# Fitting a helical minibinder to a Balneolaceae beta-barrel

The site posed a mixed chemical problem: aromatic and aliphatic side chains lay across its strands, with acidic residues among them and in the adjoining loops. A binder had to cover the greasy surface without leaving buried carboxylates unpaired. The target was an outer membrane protein beta-barrel domain-containing protein from Balneolaceae, and the binder was a helical miniprotein of 73 residues.

Target sequence: MKKYLYGIFLLGLMVSVTDTASAQWSLGASYEVRNEVPENGFGVRVEKSFLNSIPLIDLNLRAHFSFFNDESSITADNQTFSGDIQAYDYGTAVTAGVNIAMLKPYVGLGIGSEQFDFDTDNAASSFDESNFYVNGFGGLELTLLPLINPFIEYRISNLSGAEDVNYDNVGRVAFGINLRF

Starting binder: SPPTPDEVMANFIRRWLREKKNMSKKRKALTIRLLLRIVAIMLRRNPDDEEFVEELRELREEARRELKEVEAA

Co-folded model of the target and the binder:
């Protein structure tokens, strides 16, 4: 019951903001695939435009949250380690984009934190950590419709504490929709 | 004295890396990346056991080499 009330309240707030002369906010949701376990997840993002005095360039501040979940099982020499793996990440970024006809190519830079948890079934132990990251990303937004903008984004994240460039760079593709207000 | 849970996991990772595997290149790479993260966690939570730390560093390098071979193939 209460979760539907929060949804209705949030929708009402968004409708109220759209009375402005130009869209300044966006709320997005995405399906996300990365080259790290857990592989698949979803994300949400909120963006607000800023420094609108710069011509031709659309600058935005972003806050995002992503959640990944999987079950893993690894076997060697007739012994199996298995369990649930979860990762969440959240952070902030700055994006810069240019509207070209019905497309908006963009790039961004950001920082954040990833929480990783692997709860094993067999060893009564868990492997968990928190890592700071920096990331760079690029994407394309389809701007044919003024309020509903599909997008695709590729992100590379560098996690603090990694000692191998091949390990510490996590690639991700996100597919989703932004709602602009 | 019996091995710690982390020593058990390290031995398991070593056996996994050296065992011939019947799995796709993609699944192998993902598994190695997960194992590398587990090794990194164990390194952080066992800083005072110098012998184990050196063992974990060697294991990490073995895993890194295997990952490079898989991704190059």
């Amino acid at each position: 019951m209460k979760k539907y009330l929060y949804g209705i309240f949030l929708l009402g707030l968004m409708v109220s903001v759209t009375d402005t002369a130009s869209a300044q906010w966006s709320l997005g949701a995405s399906y996300e695939v990365r080259n790290e376990v857990p592989e698949n997840g979803f994300g949400v993002r909120v963006e607000k435009s800023f420094l609108n005095s710069i011509p031709l360039i659309d600058l935005n501040l972003r806050a995002h949250f992503s959640f990944f979940n999987d079950e893993s099982s690894i076997t060697a020499d007739n012994q199996t380690f298995s369990g649930d793996i979860q990762a969440y990440d959240y952070g902030t970024a700055v994006t810069a984009g240019v509207n070209i006809a019905m497309l908006k190519p963009y790039v961004g830079l950001g920082i954040g934190s990833e929480q990783f948890d692997f709860d094993t079934d067999n060893a009564a132990s868990s492997f968990d950590e928190s890592n700071f990251y920096v990331n760079g990303f690029g994407g394309l937004e389809l701007t044919l419709l003024p309020l509903i903008n599909p997008f695709i984004e590729y992100r590379i994240s560098n996690l603090s504490g990694a000692e191998d460039v091949n390990y510490d760079n996590v690639g991700r593709v996100a597919f989703g929709i932004n709602l602009r207000f | 004295s019996p091995p710690t849970p982390d020593e058990v996991m390290a031995n398991f990772i070593r056996r996994w890396l050296r065992e011939k595997k019947n799995m796709s290149k993609k699944r192998k790479a993902l598994t190695i990346r997960l194992l590398l993260r587990i090794v990194a966690i164990m390194l952080r939570r066992n800083p005072d056991d110098e012998e184990f730390v050196e063992e974990l560093r060697e294991l990490r390098e073995e895993a890194r080499r295997e990952l490079k071979e898989v991704e190059a193939a």

All structures and binding changes described here were computed, and none was measured. Target residues are labelled as such, and all others belong to the binder.

## Helix 1 and the flanks of helix 2

When D6L and F12M were introduced into the starting binder, the predicted complex was far weaker. D6 had only grazed target F127, but the F12 ring had rested on target I74, T75, A76, Q79 and F81. Losing that broad contact was a plausible cause, although the variant could not be placed reliably enough to tell.

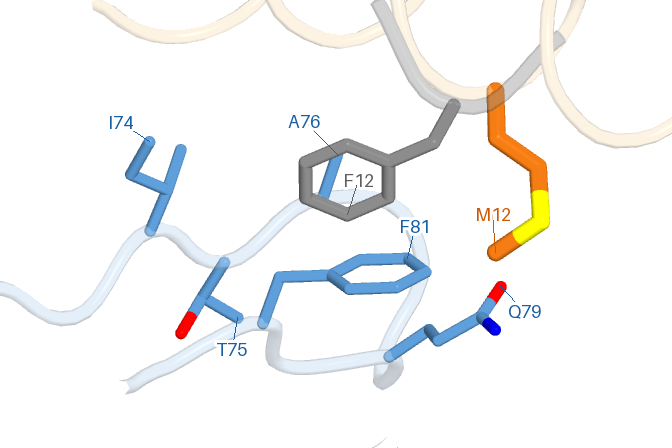
F12M laid onto the earlier pose near target I74, A76 and F81, with the old side chain gray, the new one orange and target residues blue. In every panel, a dashed line is a polar contact in that particular model; the description keeps to bonds found in a majority of the models.

The K26W, I41M and R64Q design was predicted to lose affinity. W26 packed against target N35 and E39 and hydrogen-bonded to the latter, but gave up the lysine's salt bridge to it. M41 kept the isoleucine's contacts and added target D128, while Q64 brushed target N166. The added packing may not have repaid a lost charge pair and a more flexible side chain at 41.

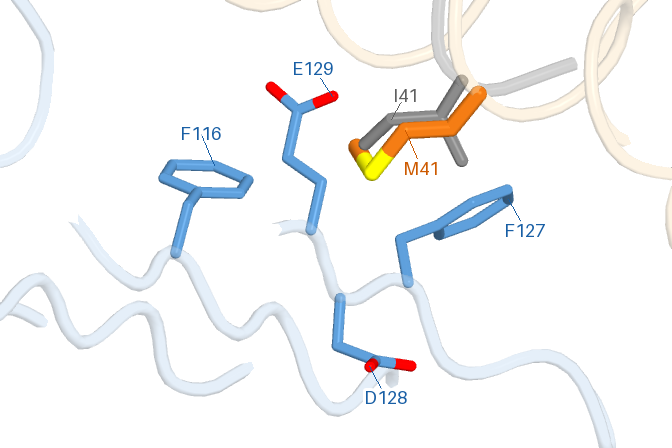
I41M beside target F116, F127, D128 and E129.

L34Y with R60Y appeared to have little effect on modelled binding. Y34 kept target I85, left target F116, and reached target V37 and S72, hydrogen-bonding to the serine. Y60, at a previously idle position, met target V165 and the backbone of target N166. Salt bridges formed elsewhere, but W16 and T31 came away from target I74, so gains and losses perhaps cancelled. The starting binder remained the current lead.

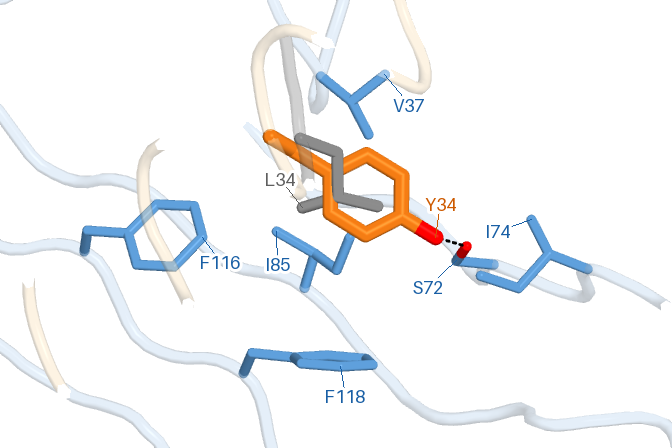
L34Y among target V37, S72, I85 and F116.

## The acidic cluster and neighboring aromatics

For the V8L and R37L design, the computed interface bound far worse. R37 had formed salt bridges with target E36, E114 and E129 while lying against target F116. Leucine retained the aromatic contact and reached target V165, but probably left those carboxylates poorly compensated. Position 8 lost only a faint touch on target F81.

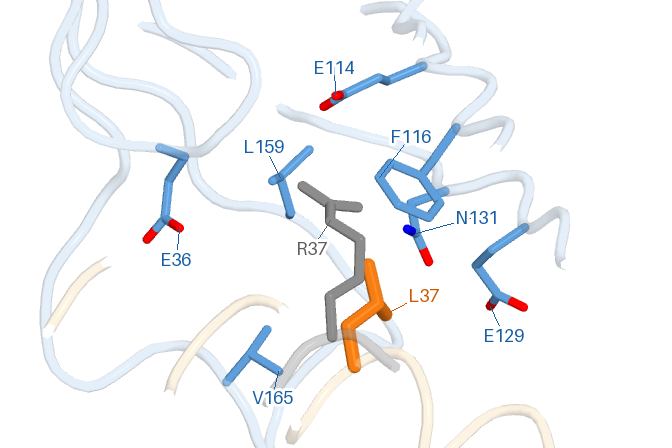
R37L facing target E36, E114, F116 and E129.

With K26R and R37K, the modelled complex was weaker. R26 preserved the salt bridge to target E39. K37 still paired with target E36 and E114, but no longer with target E129. Since both mutations conserved charge, the reach and spread of the guanidinium group at 37 seemed to matter too.

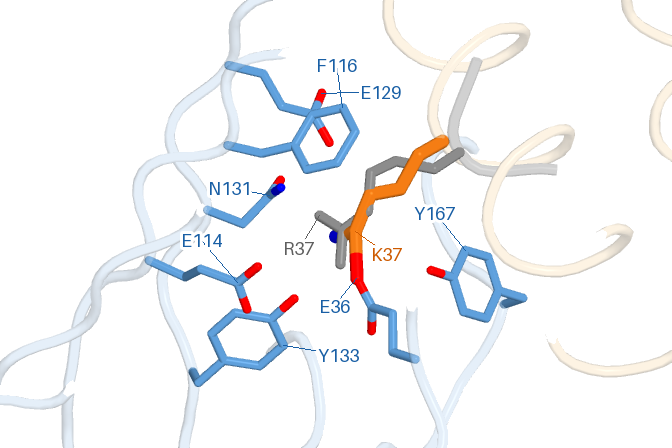
R37K with target E36, E114, E129 and Y167.

The design carrying R33M, I41F and R64M was expected to lose much of its affinity. I41 had spanned target F116, F127 and E129, whereas F41 touched only target F127, from which M9, M42 and R45 all withdrew. The larger ring may have crowded its neighbors out. Both new methionines packed against target Y167, evidently without making up the difference.

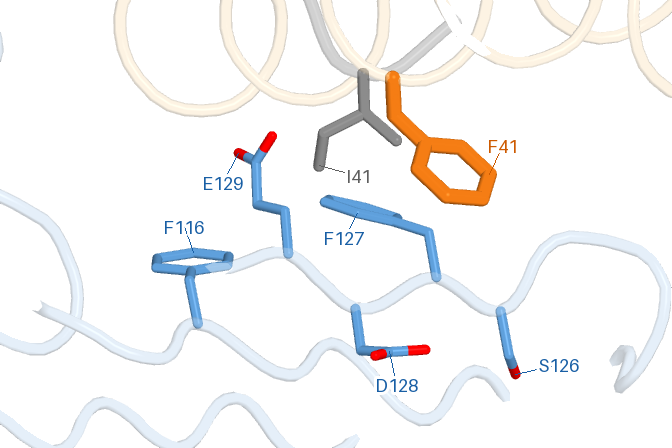
I41F near target F116, F127 and E129.

F12E, I41M and M42L together appeared to impair predicted binding. Of the phenylalanine's partners, E12 kept only target F81. M41 held only target F127, which position 42 no longer reached, and R15 lost its hydrogen bond to target Q79. A carboxylate likely suited this largely nonpolar patch poorly, though its share of the loss was not isolated.

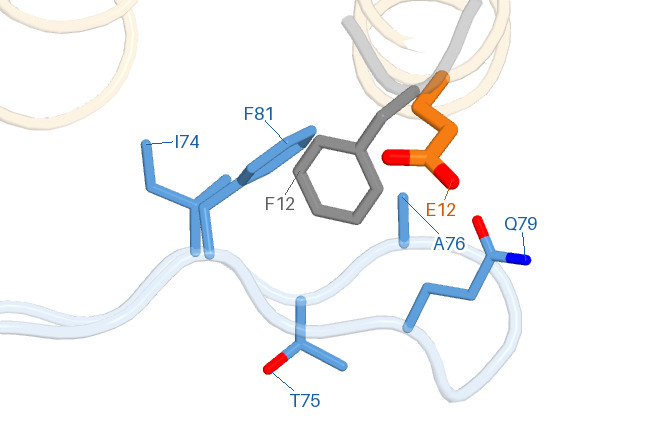
F12E beside target I74, T75, A76, Q79 and F81.

For R37M with R44L, the interface was predicted to bind far worse. Both arginines had paired with target E129, and R37 also with target E36 and E114. No dependable bound arrangement emerged, but neutral side chains could not have supplied those salt bridges.

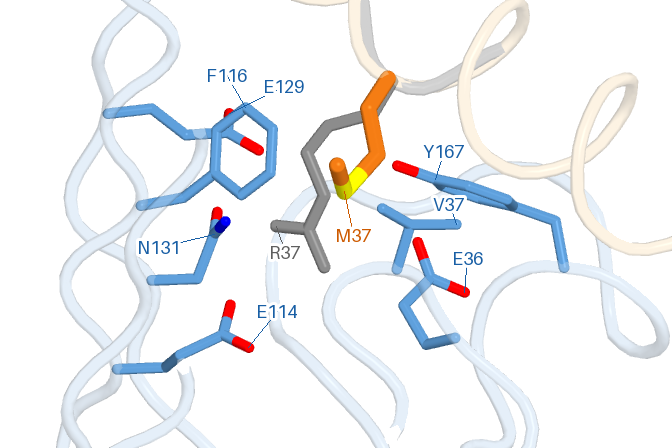
R37M laid onto the earlier pose near target E36, E114 and E129.

## Around the aromatic patch and the acidic loops

When M9F and L30H were introduced, the predicted complex was tighter. F9 lay against target F81 and F127 as methionine had, now offering a ring to aromatic partners. L30 had packed along target N35, E36, V37 and E39; H30 kept the valine contact and hydrogen-bonded to target E39 and S72, plausibly a better match for this polar edge. K26 lost its salt bridge, while R60 gained one with target D164. Either mutation could have been responsible, and both were carried forward in the current lead.

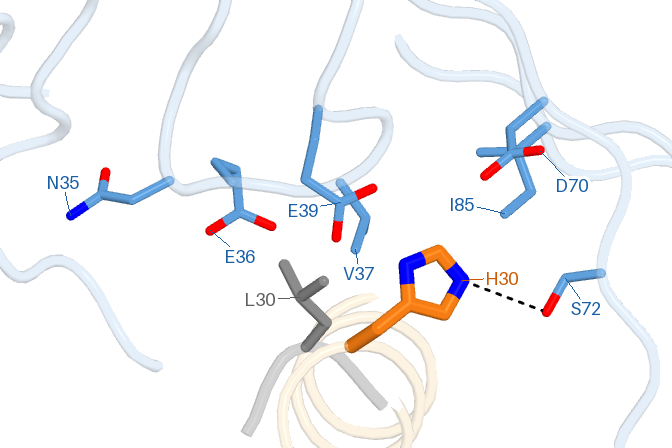
L30H among target V37, E39 and S72.

The D6K and A40L design lost computed affinity relative to that lead. L40 added target Y167 to the alanine's contact with target V165, and K6 gave up light touches on target S125 and F127. The cost may have been indirect, since F9 left target F81, R45 left target F127, and R15 traded target Q79 for a salt bridge with target D77.

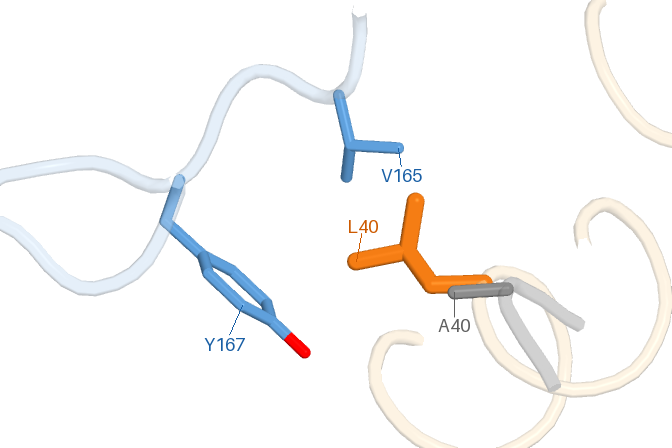
A40L next to target V165 and Y167.

R37N with R60I appeared to impair modelled binding severely. N37 stayed on target F116 and hydrogen-bonded to target E36, but the salt bridges to target E114 and E129 disappeared. I60 exchanged an ion pair with target D164 for packing on target V165. Polarity without charge seemed a poor substitute on so acidic a surface.

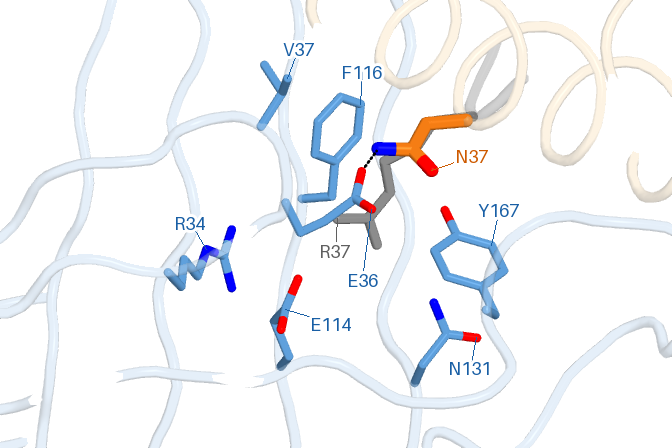
R37N near target E36, E114 and F116.

For the D6E, E19A and R37F design, predicted binding was far worse. D6 had been marginal, while E19 had touched target A76 and hydrogen-bonded to the backbone of target D77. The new contacts were too uncertain to read, but the result agreed with the other designs that removed the charge at 37.

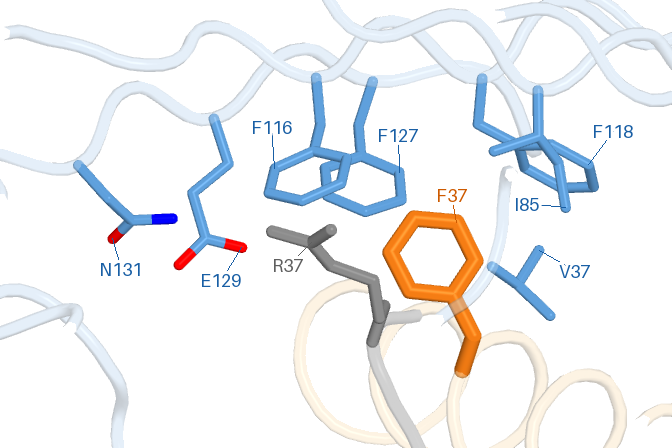
R37F laid onto the earlier pose near target F116, F118 and E129.

With L35F, A40G and R44K, the computed complex was tighter. F35 settled against target I74, which leucine had scarcely reached. K44 preserved the arginine's salt bridge to target E129 and contact with target A162, and added a hydrogen bond to target N131. G40 relinquished target V165. Fuller packing and the new hydrogen bond were both reasonable explanations, and all three mutations entered the current lead.

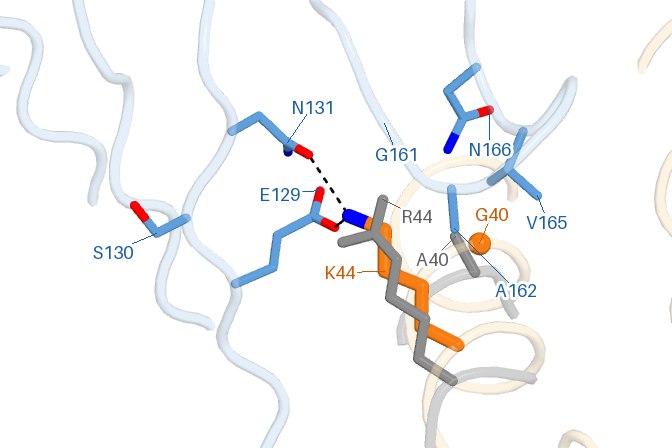
R44K and A40G beside target E129, N131, A162 and V165.

## The surface around target F127

The M42L, L43M and E61A design was predicted to keep roughly the affinity of the current lead. L42 packed against target F127 much as methionine had, M43 newly touched target D164, and position 61 stayed clear of the target. These seemed to be conservative or peripheral changes, and they were not carried forward.

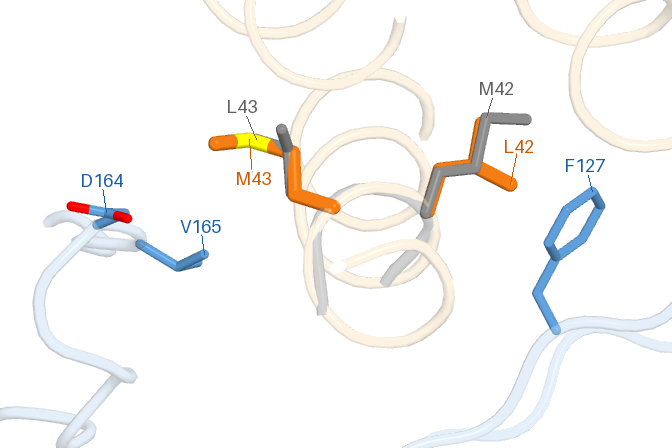
M42L and L43M with target F127, D164 and V165.

P5I, F9E and R64H appeared to impair computed binding greatly. E9 lost target F81 and only skimmed target F127, as might be expected of a charge placed among aromatic rings. I5 sat more loosely on target A124 than proline had, and H64 dropped already faint contacts. T31 and F35 also left target I74, suggesting that the disturbance spread to helix 2.

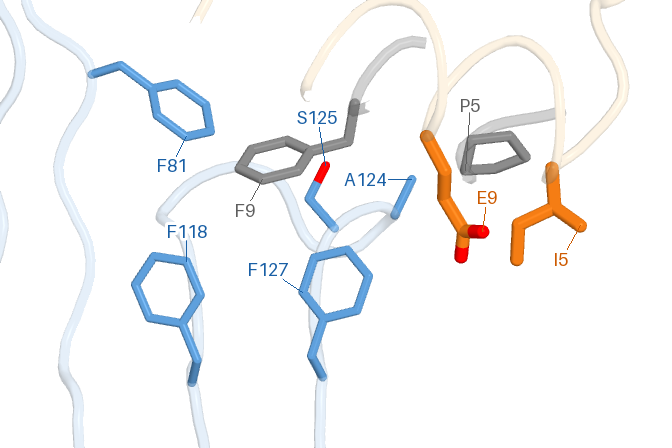
F9E and P5I near target F81, A124 and F127.

For F9H, E19K and K44D, the modelled interface bound far worse. The binder shifted: H9 moved from target F81 to target F118, keeping target F127 and hydrogen-bonding to the backbone of target S125, while F12 left target T75, A76 and Q79. K19 lost the backbone hydrogen bond to target D77. D44 made no lasting contact, possibly because target E129 repelled it.

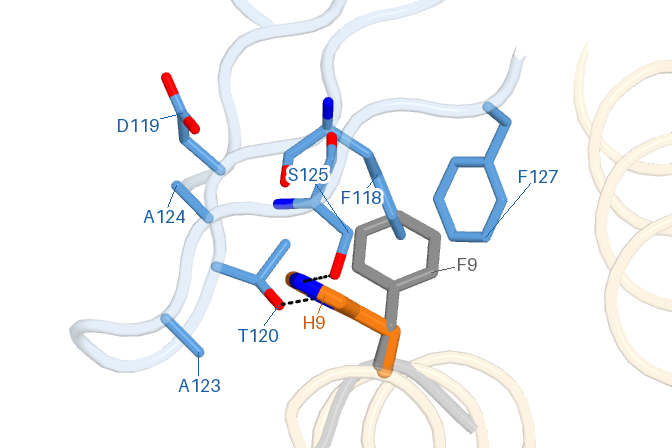
F9H, with the old binder laid onto the new pose, near target F118, S125 and F127.

## The interface as a whole

The best design overall carried M9F, L30H, L35F, A40G and R44K. It was predicted to bind better than the starting binder, with a confidently modelled interface.

Final binder: SPPTPDEVFANFIRRWLREKKNMSKKRKAHTIRLFLRIVGIMLKRNPDDEEFVEELRELREEARRELKEVEAA

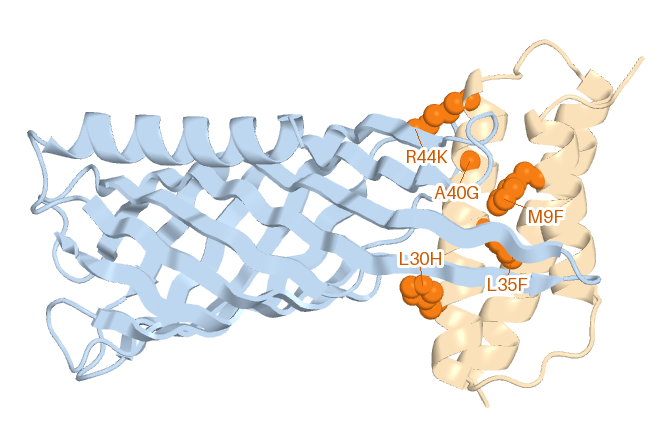
The whole final complex, with the target pale blue, the binder pale orange and side chains that differ from the start as orange spheres.

The predictions favored a nonpolar core bordered by positive charge, although every mutation was tested alongside others, so preferences at single positions remained inferences. Phenylalanines at 9 and 12 covered target F81, F127 and the stretch from target I74 to A76, with F35 also on target I74. Aliphatic L34, I38 and I41 together met target F116, F118 and F127. At the polar edge, the favored design placed a hydrogen-bonding histidine at 30 beside target E39.

For the acidic cluster, the predictions most consistently favored arginine at 37: the lysine design fell behind, and every design with a neutral residue there fell far behind. They also favored a cation at 44 for target E129, with lysine additionally reaching target N131. They argued against removing either charge, putting polar or acidic residues at 9, giving up the ring at 12, or replacing the compact isoleucine at 41 with methionine or phenylalanine.